# Variants of a minibinder against a BadF/BadG/BcrA/BcrD type ATPase domain

A loop phenylalanine stood out at the binding site on the target, an ATPase BadF/BadG/BcrA/BcrD type domain-containing protein from Cellvibrionales. An 83-residue minibinder, made of two helices and a long connecting loop, gathered hydrophobic side chains around its ring.

Target sequence: MTCNNTPSQPIYLGIDGGGSKCKARVSTPGTQGCGIAGPANPFQNLEQAKSSIIEATQLALESAGLSANQMGETIAGVGLAGVNVPPVMKLMQAWDHPFGEMHLTTDIHIACLAAHGGENGAVIVAGTGSVGYMSMDSTTRSYGGHGFPIGDIASGAWLGLEAIRDALLTLDSIGPSTALLPMLEQQLHVQGLGITDKMAGATSREYATLAPLVFEAAEQGDAVAEQIVRRGAAYLSAMAEKMLAEGATSFCMLGGLADKYQPWLNAAVINHAKPPQQEPDAGALLYARNCHLQTMG

Starting binder sequence: NAALEADEREIREEIAELERMARNGVTRRISPLDDEGEFGPAFAGLSSEEYQAKMRALLRGLIRALEKLIEKVRERMRRAAQQ

Modelled complex:
């Protein structure tokens, strides 16, 4: 019977599970490994998320020169998209998982830990949506993230919507001329009121595809686009100010728009913006270690 | 079996929350880090009506999964009562 393992040193496992892929990282004092598998958003597909986590872990163990049989020896930190919905968290917590330990949290939590190397800190995410997140002394808090179109100010979706609104004002000769109008017409392959037809029923992701036009126009000196970007940056700066006032000493900008927004942040916060230290799967490893050490007292 | 009764009660509260989401058609963002939008490629290109229909189907699937979890909790309670 070869069910015996050598448990003298822990095998830490970090899982970063998103809507497109699942990344696993394993770490021991002597070896490391990584693996990538399919989607792992349990809100979208609970069983697929479990299967992807297992497959990514098997690949990570093999990459490290370890056996897949050692999955039962792993101490897993698992950060997933979709588990911020409490019922989804409950279902994932009830999983009869194959690990030695499983410590489940959100994808933004492991991203925050990774950004700050496991220490206290804040992140501001500007991608399709927008949200601020702070992890301080085991307390977590979120700011914004209320969803498009009512919320998600500064997000890619918000930028796209604002661009369309101002372009329509130009079309009606109510607002000032803007390069956004011909840029939108070109990208959407329409003219004039065709913009509204094209965007009828559009998702936040479809609006977010327009965000690069706003930055491009602003960088070329278009006054309308500059005002849109400044409004977004002011919101993100206010979010940063709030988190710094509540005890964060720095924040990291994350998401596809992070680099675009960086030069527009106000002077009060720009010196507190730091580059993220590590990728989220490394943050999941840190989470696993922190949780394990806390259970040991 | 107060711990098992509390667990069932918590699961039922979660079902009620999902039922509210299905009725209202409003969900908060699930993850801003998802590079394919809120739910990845499965929701790409959907009309508003198709999005809402797919969302309702996902929420009902989650409700069914929670109902199965309740059955497991109830089975444990029946076994505990036999001791």
């Amino acid at each position: 019977m070869t069910c015996n393992n050598t448990p003298s040193q822990p095998i830490y496992l970090g899982i970063d599970g998103g809507g497109s892929k699942c990344k696993a990282r394993v770490s021991t004092p002597g070896t490391q490994g990584c693996g990538i598998a399919g989607p792992a958003n349990p809100f979208q597909n609970l069983e697929q998320a479990k299967s992807s986590i297992i497959e990514a872990t098997q690949l990570a163990l093999e990459s490290a020169g370890l056996s897949a049989n050692q999955m039962g020896e792993t101490i897993a930190g698992v950060g997933l998209a979709g588990v911020n919905v409490p019922p989804v968290m409950k279902l994932m917590q009830a999983w009869d998982h194959p690990f030695g330990e499983m410590h489940l949290t959100t994808d933004i939590h492991i991203a925050c830990l990774a950004a700050h190397g496991g220490e206290n800190g804040a992140v501001i995410v500007a991608g399709t949506g927008s949200v601020g997140y702070m992890s301080m002394d085991s307390t977590t808090r979120s700011y914004g993230g209320h969803g498009f179109p009512i919320g998600d100010i500064a997000s890619g979706a918000w930028l796209g919507l604002e661009a369309i609104r101002d372009a329509l004002l130009t079309l009606d000769s109510i607002g000032p001329s803007t390069a956004l109008l011909p840029m939108l017409e070109q990208q959407l392959h329409v003219q004039g009121l065709g913009i509204t037809d094209k965007m009828a029923g559009a998702t936040s992701r479809e609006y977010a595809t327009l965000a690069p036009l706003v930055f491009e126009a602003a960088e070329q000196g278009d006054a309308v686009a500059e005002q849109i970007v400044r409004r977004g940056a002011a919101y993100l700066s206010a979010m940063a100010e709030k988190m710094l006032a509540e005890g964060a000493t720095s924040f990291c900008m994350l998401g596809g728009l992070a680099d675009k927004y960086q030069p527009w942040l106000n002077a009060a916060v720009i010196n507190h913006a730091k580059p993220p230290q590590q990728e989220p799967d490394a943050g999941a490893l840190l989470y696993a270690r922190n949780c394990h050490l806390q259970t040991m007292g | 079996n107060a711990a098992l009764e509390a667990d069932e009660r918590e699961i039922r509260e979660e079902i009620a929350e999902l039922e509210r989401m299905a009725r209202n058609g409003v969900t908060r963002r699930i993850s801003p880090l998802d590079d394919e939008g809120e739910f990845g490629p499965a929701f790409a290109g959907l009309s508003s009506e198709e999005y809402q229909a797919k969302m309702r189907a996902l929420l009902r699937g989650l409700i069914r999964a929670l109902e199965k979890l309740i059955e497991k909790v109830r089975e444990r309670m029946r076994r505990a009562a036999q001791q």

The binder's second helix covered this residue, target Phe43, along with target Val88, Leu91 and Ala94. Its first helix lay along target Pro86, Pro87 and Lys90, and its loop reached target Asp107 and Asp152. Each candidate was made from, and compared with, the best design so far, called the incumbent. All structures, and all gains, losses and unchanged outcomes, were computed rather than measured.

## Gln52His

Gln52His left predicted binding about the same. Neither side chain at this position in the binder's second helix kept a steady contact with the target, and the starting design remained the incumbent.

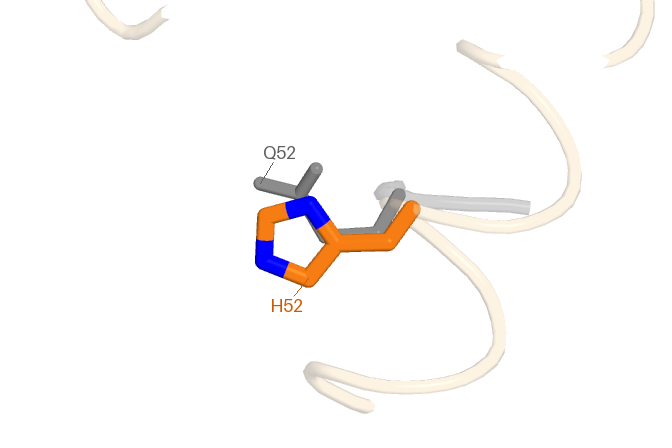
Gln52His is shown with the old side chain in gray and the new one in orange; target residues, blue in close-ups, are too distant to appear here. Dashes in these pictures mark polar contacts in a single prediction; a bond that most other predictions lack is treated as absent in the text.

## Glu17Met

Glu17Met was predicted to bind better. The glutamate, in the first helix, had no lasting contact with the target, whereas methionine lay against target Pro86 and Pro87. Proline rings offer a nonpolar surface, which a flexible hydrophobic side chain probably covered more favorably than a carboxylate could. Binder Asp34 and Asp35 also gained hydrogen bonds to the backbone of target Gly19 and Thr128, respectively. This candidate became the incumbent.

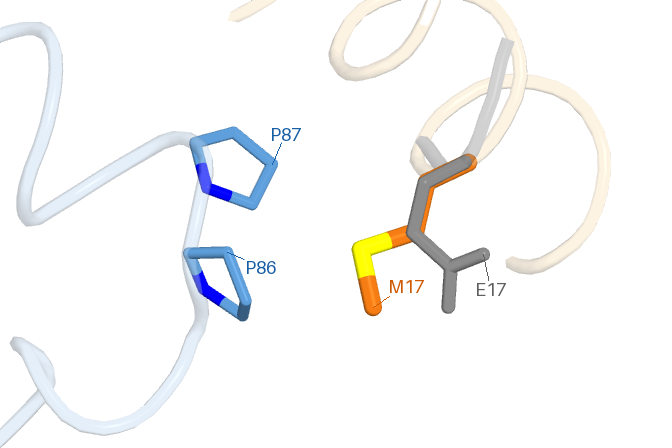
Glu17Met is shown with target Pro86 and Pro87.

## Leu18Gln

Leu18Gln was expected to reduce affinity sharply. Both side chains touched target Pro87 from the first helix, but in the mutant the neighboring binder Met17 lost its contacts with target Pro86 and Pro87. Glutamine is similar to leucine in size, so the likely cost was a polar amide within a nonpolar patch. Leu18 was retained.

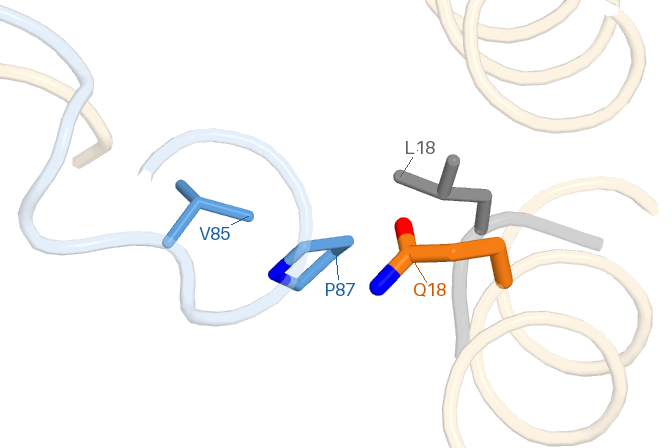
Leu18Gln is shown with target Val85 and Pro87.

## Gln52His on the Met17 background

With Met17 in place, the predicted effect of Gln52His was again neutral. The histidine now grazed target Gly201, and binder Ser48 gained a hydrogen bond to the backbone of target Ala202. These peripheral contacts apparently added little, and the incumbent stood.

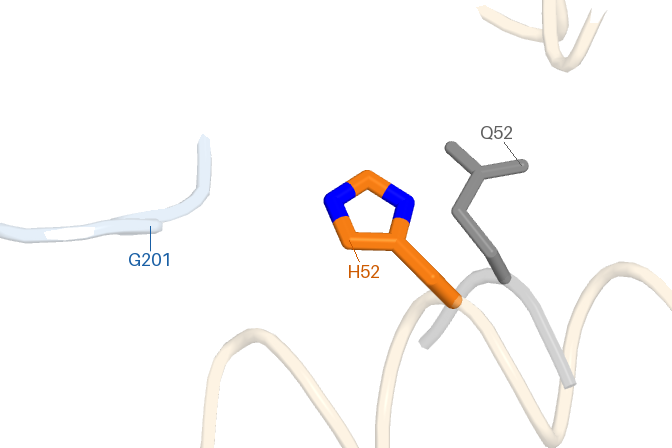
Gln52His is shown with target Gly201.

## Leu59Phe

Leu59Phe was predicted to bind about as well as the incumbent. Like leucine, the new ring met target Phe43 from the second helix. Binder Leu58 gained contact with Phe43 while binder Met55 lost it, suggesting that the extra bulk redistributed the packing without improving it. The mutation was not kept.

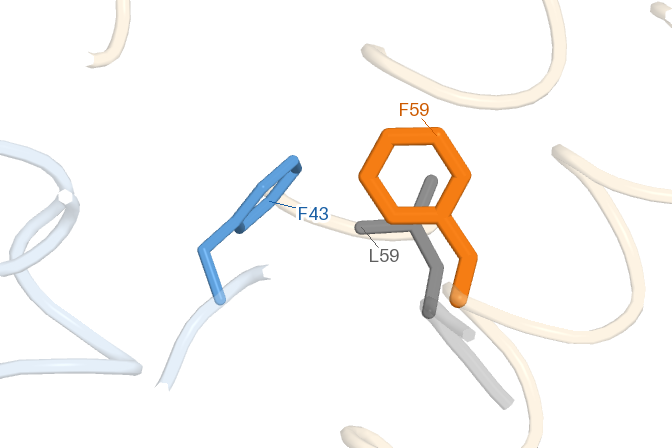
Leu59Phe is shown with target Phe43.

## Glu36Asp/Gly37Asp

No appreciable change in affinity was expected from Glu36Asp/Gly37Asp. In the binder loop, Glu36 had brushed target Ser20 and Arg205, and Asp36 touched target Gly19 and Ser20 just as lightly. Asp37 rested against Arg205, which the glycine had scarcely reached. An acid beside an arginine can be favorable, but no salt bridge appeared, and neither mutation was carried forward.

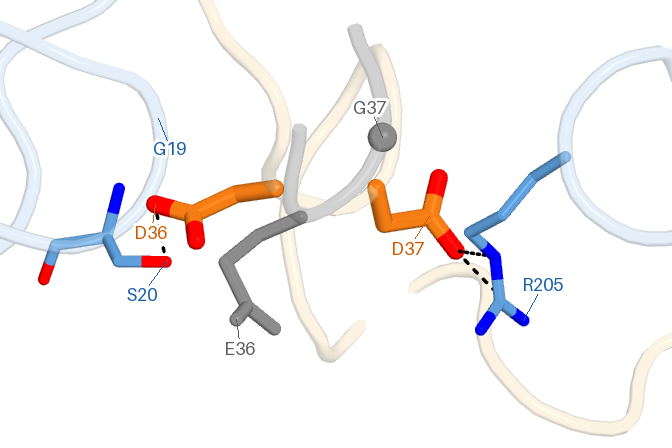
Glu36Asp/Gly37Asp is shown with target Gly19, Ser20 and Arg205.

## Gly37Trp

Gly37Trp had a neutral predicted effect. The glycine's faint contact with target Arg205 disappeared, and the tryptophan found no stable partner. Its large ring therefore seemed to add no useful interface, and Gly37 stayed.

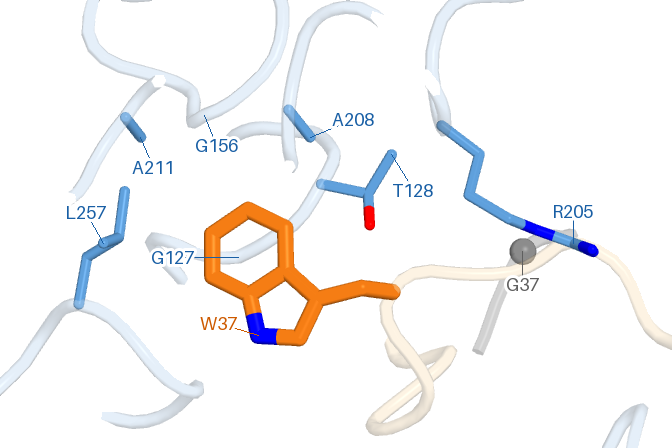
Gly37Trp is shown with the old binder laid onto the new pose, among target residues including Thr128, Arg205, Ala208 and Leu257.

## Gln52His/Leu59Ile

Gln52His/Leu59Ile was expected to enhance affinity. Binder position 52 had no steady target contact before or after, while Ile59 took over the leucine's contact with target Phe43. Because Gln52His alone had been neutral on the same incumbent, the gain probably involved Ile59, by itself or together with His52. The β-branched side chain may have fitted better than leucine or phenylalanine, although the unchanged contacts did not show how. Both mutations joined Met17 in the new incumbent.

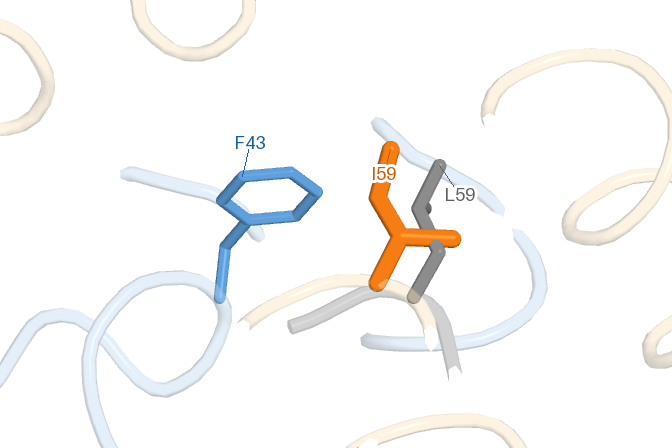
The Leu59Ile mutation of this pair is shown with target Phe43.

## Ala42Asp

Predicted binding was essentially unchanged by Ala42Asp. The alanine, in the binder loop, had only skimmed target Gln44, and the aspartate made no persistent contact, as might be expected at the rim of an interface. Elsewhere, binder Met21 reached target Val85 and binder Pro32 left target Val131. The incumbent was retained.

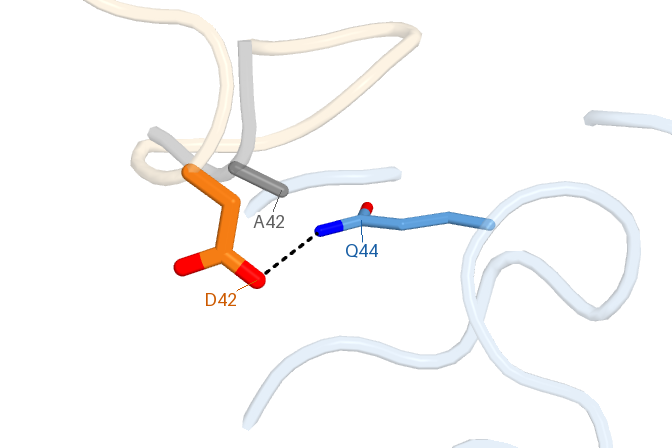
Ala42Asp is shown with target Gln44.

## Leu46Arg/Leu62Phe

The predicted effect of Leu46Arg/Leu62Phe was strongly negative. In the binder loop, Leu46 had no steady target partner, and Arg46 just reached target Gly201. In the second helix, Leu62 had sat against target Phe43 and Leu91; Phe62 kept both and added target Val88. However, binder Ile30 lost contact with target Val85, as did binder Leu58 with target Gln44. The larger ring may have crowded this hydrophobic patch, but its effect could not be separated from that of the new charge. The pair was discarded.

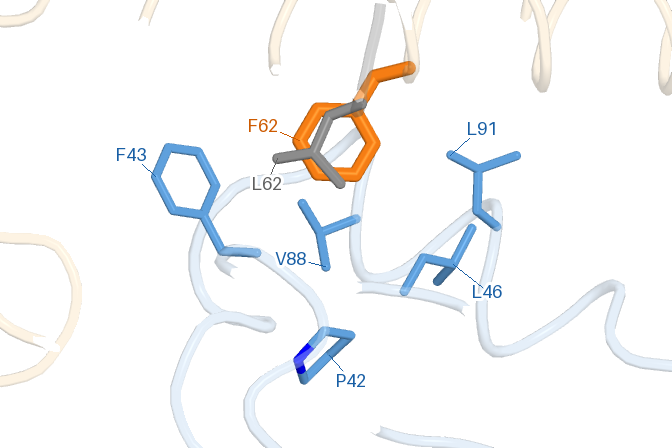
The Leu62Phe mutation of this pair is shown with target Pro42, Phe43, Leu46, Val88 and Leu91.

## Glu36Asp

Glu36Asp alone was expected to leave affinity much as it was. The shorter acid preserved the hydrogen bond to target Ser20 and also met target Gly19, so either carboxylate appeared adequate. Contacts shifted elsewhere, including the loss of a hydrogen bond from the backbone of binder Ile30 to target Asn84. Glu36 was kept.

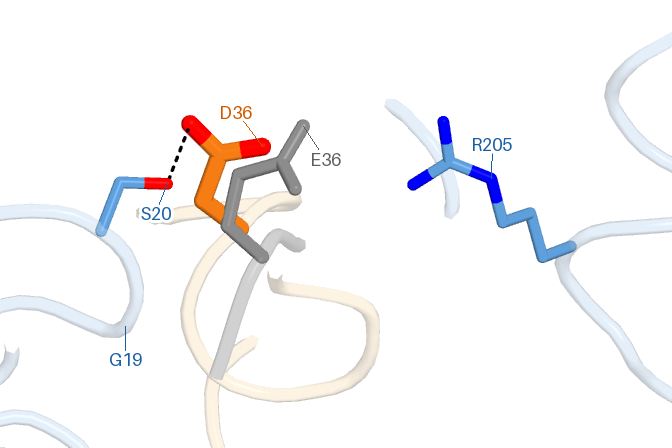
Glu36Asp is shown with target Gly19, Ser20 and Arg205.

## Arg29Glu/Leu66Tyr

Arg29Glu/Leu66Tyr was predicted to bind on a par with the incumbent. Binder Arg29 had lain against target Thr128, Gly129 and Asp152. Glu29 made a backbone hydrogen bond to target Asn84 but brought a like charge near Asp152. In the second helix, Tyr66 exchanged the leucine's contact with target Leu91 for contacts with target Pro87 and Lys90, including a hydrogen bond to the lysine. Binder Glu14 also formed a salt bridge with Lys90. Gains may have offset losses, or both mutations may have mattered little; neither was adopted.

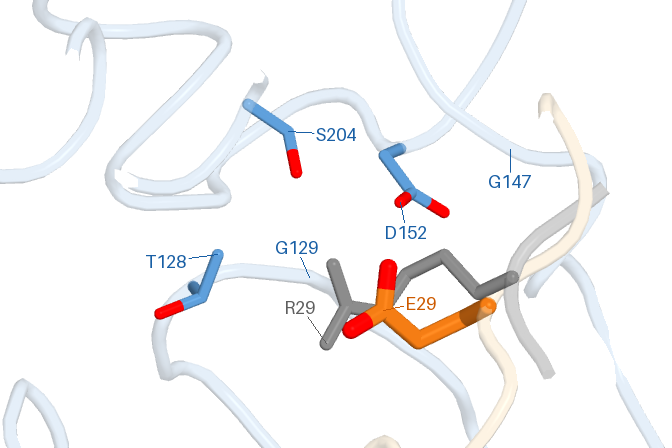
The Arg29Glu mutation of this pair is shown with target Thr128, Gly129, Gly147, Asp152 and Ser204.

## Leu33Val

Leu33Val made little difference to predicted affinity. From the binder loop, valine still touched target Asp107 and Ile108 but no longer reached target Val125. The backbone of binder Ile30 switched its hydrogen bond from target Asn84 to target Gly82. The loop seemed able to accommodate the smaller aliphatic residue, and the incumbent was unchanged.

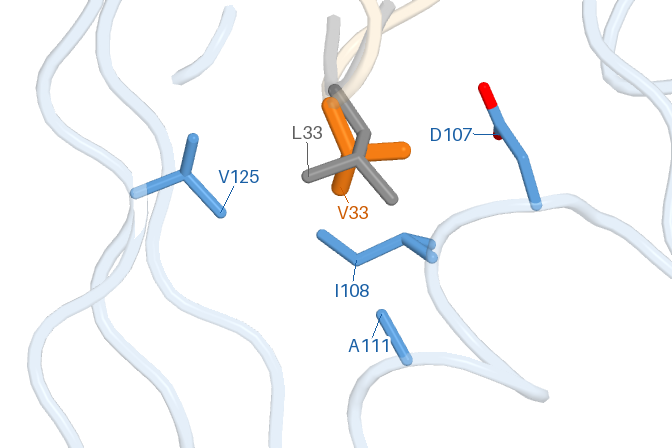
Leu33Val is shown with target Asp107, Ile108, Ala111 and Val125.

## Leu62Thr

Leu62Thr was predicted to bind far worse. Where leucine had nestled against target Phe43 and Leu91, threonine made only glancing contact with these and with target Pro87 and Val88. Binder Asp34 and Asp35 also lost their hydrogen bonds to target Gly19 and Thr128. A short, polar side chain probably underfilled the hydrophobic patch. Together with the less clear-cut Phe62 candidate, this suggested a need for both the size and the chemistry of leucine, which was retained.

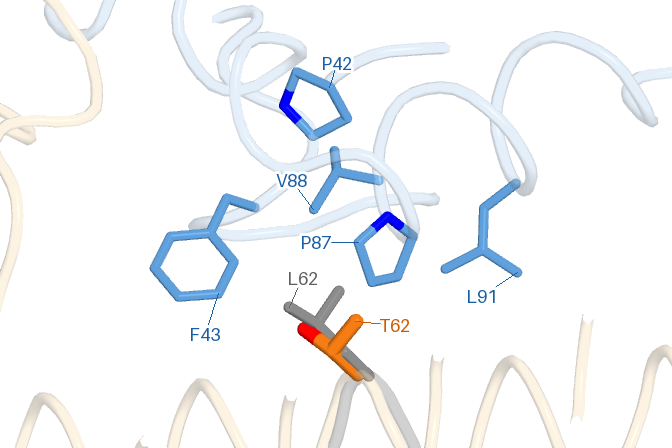
Leu62Thr is shown with target Pro42, Phe43, Pro87, Val88 and Leu91.

## Glu14Tyr

For Glu14Tyr, the predicted effect was positive. The glutamate had touched target Pro86 and Pro87 from the first helix; tyrosine kept both contacts and extended to target Lys90. An aromatic face plausibly suited the proline rings and the lysine's aliphatic stem better than an acid did. Binder Leu62 also gained contact with target Val88, although some binder loop contacts lapsed. This candidate became the incumbent.

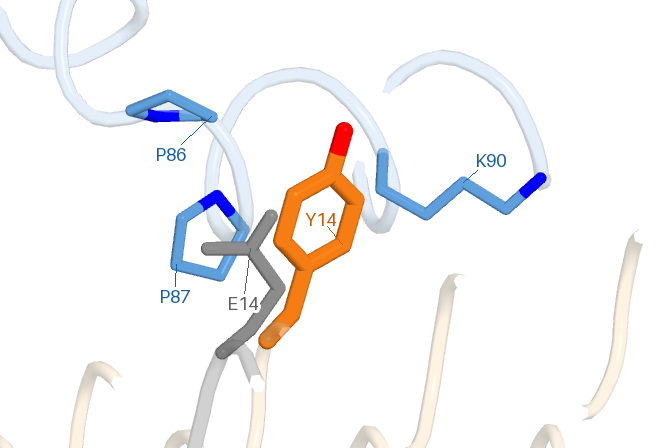
Glu14Tyr is shown with target Pro86, Pro87 and Lys90.

## Ser31Thr/Leu66Tyr

Ser31Thr/Leu66Tyr was expected to reduce affinity greatly. In the binder loop, Thr31 stayed against target Ala81 but lacked the serine's hydrogen bond to target Asp107. Tyr66 kept the contact with target Leu91 and spread onto target Pro87 and Lys90, hydrogen bonding to the proline's backbone. Meanwhile, binder Asp7 lost its salt bridge to Lys90, and binder Ile11 lost contact with the same residue.

Tyr66 had been tolerated alongside Glu29, which cast suspicion on Thr31 and its missing hydrogen bond. That earlier candidate lacked Tyr14, however, so crowding between tyrosines near Lys90 was also possible. Neither mutation was kept.

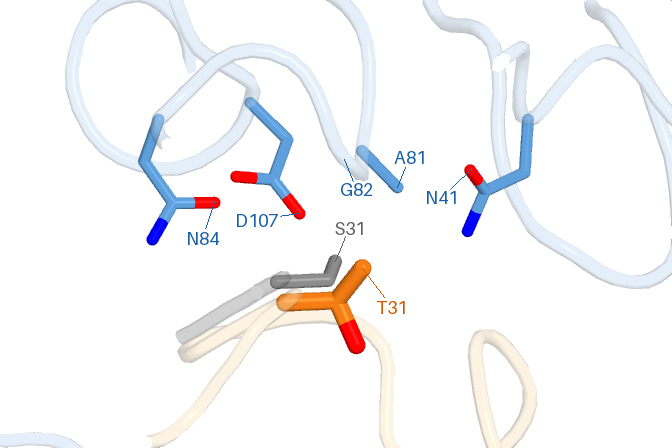
The Ser31Thr mutation of this pair is shown with target Asn41, Ala81, Gly82, Asn84 and Asp107.

## Glu14Tyr/Glu17Met/Gln52His/Leu59Ile

The best design overall carried Glu14Tyr/Glu17Met/Gln52His/Leu59Ile. It was predicted to bind far better than the starting design, and its interface was modelled with confidence.

Final binder sequence: NAALEADEREIREYIAMLERMARNGVTRRISPLDDEGEFGPAFAGLSSEEYHAKMRALIRGLIRALEKLIEKVRERMRRAAQQ

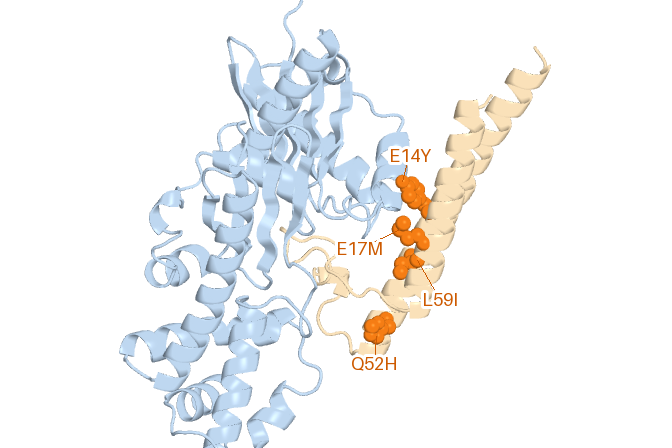
The whole final complex is shown with the target in pale blue, the binder in pale orange and the side chains that differ from the start as orange spheres.

The predictions favored nonpolar cover over target Pro86 and Pro87, supplied by an aromatic residue at binder position 14, methionine at 17 and leucine at 18. Next to this patch, binder Asp7 and Glu10 formed salt bridges with target Lys90. Against target Phe43, Val88 and Leu91, the preferred residue at binder position 62 was leucine. Isoleucine was favored at 59 in the company of His52, although its contact with Phe43 did not persist in the final model.

In the binder loop, the favored designs kept Ser31 hydrogen bonded to target Asp107 and an aliphatic residue at 33 near target Ile108. Mutations at binder positions 36, 37 and 42, or at 52 alone, made little predicted difference. The predictions argued most clearly against polar replacements for binder Leu18 and Leu62, and they also disfavored the combinations Leu46Arg/Leu62Phe and Ser31Thr/Leu66Tyr.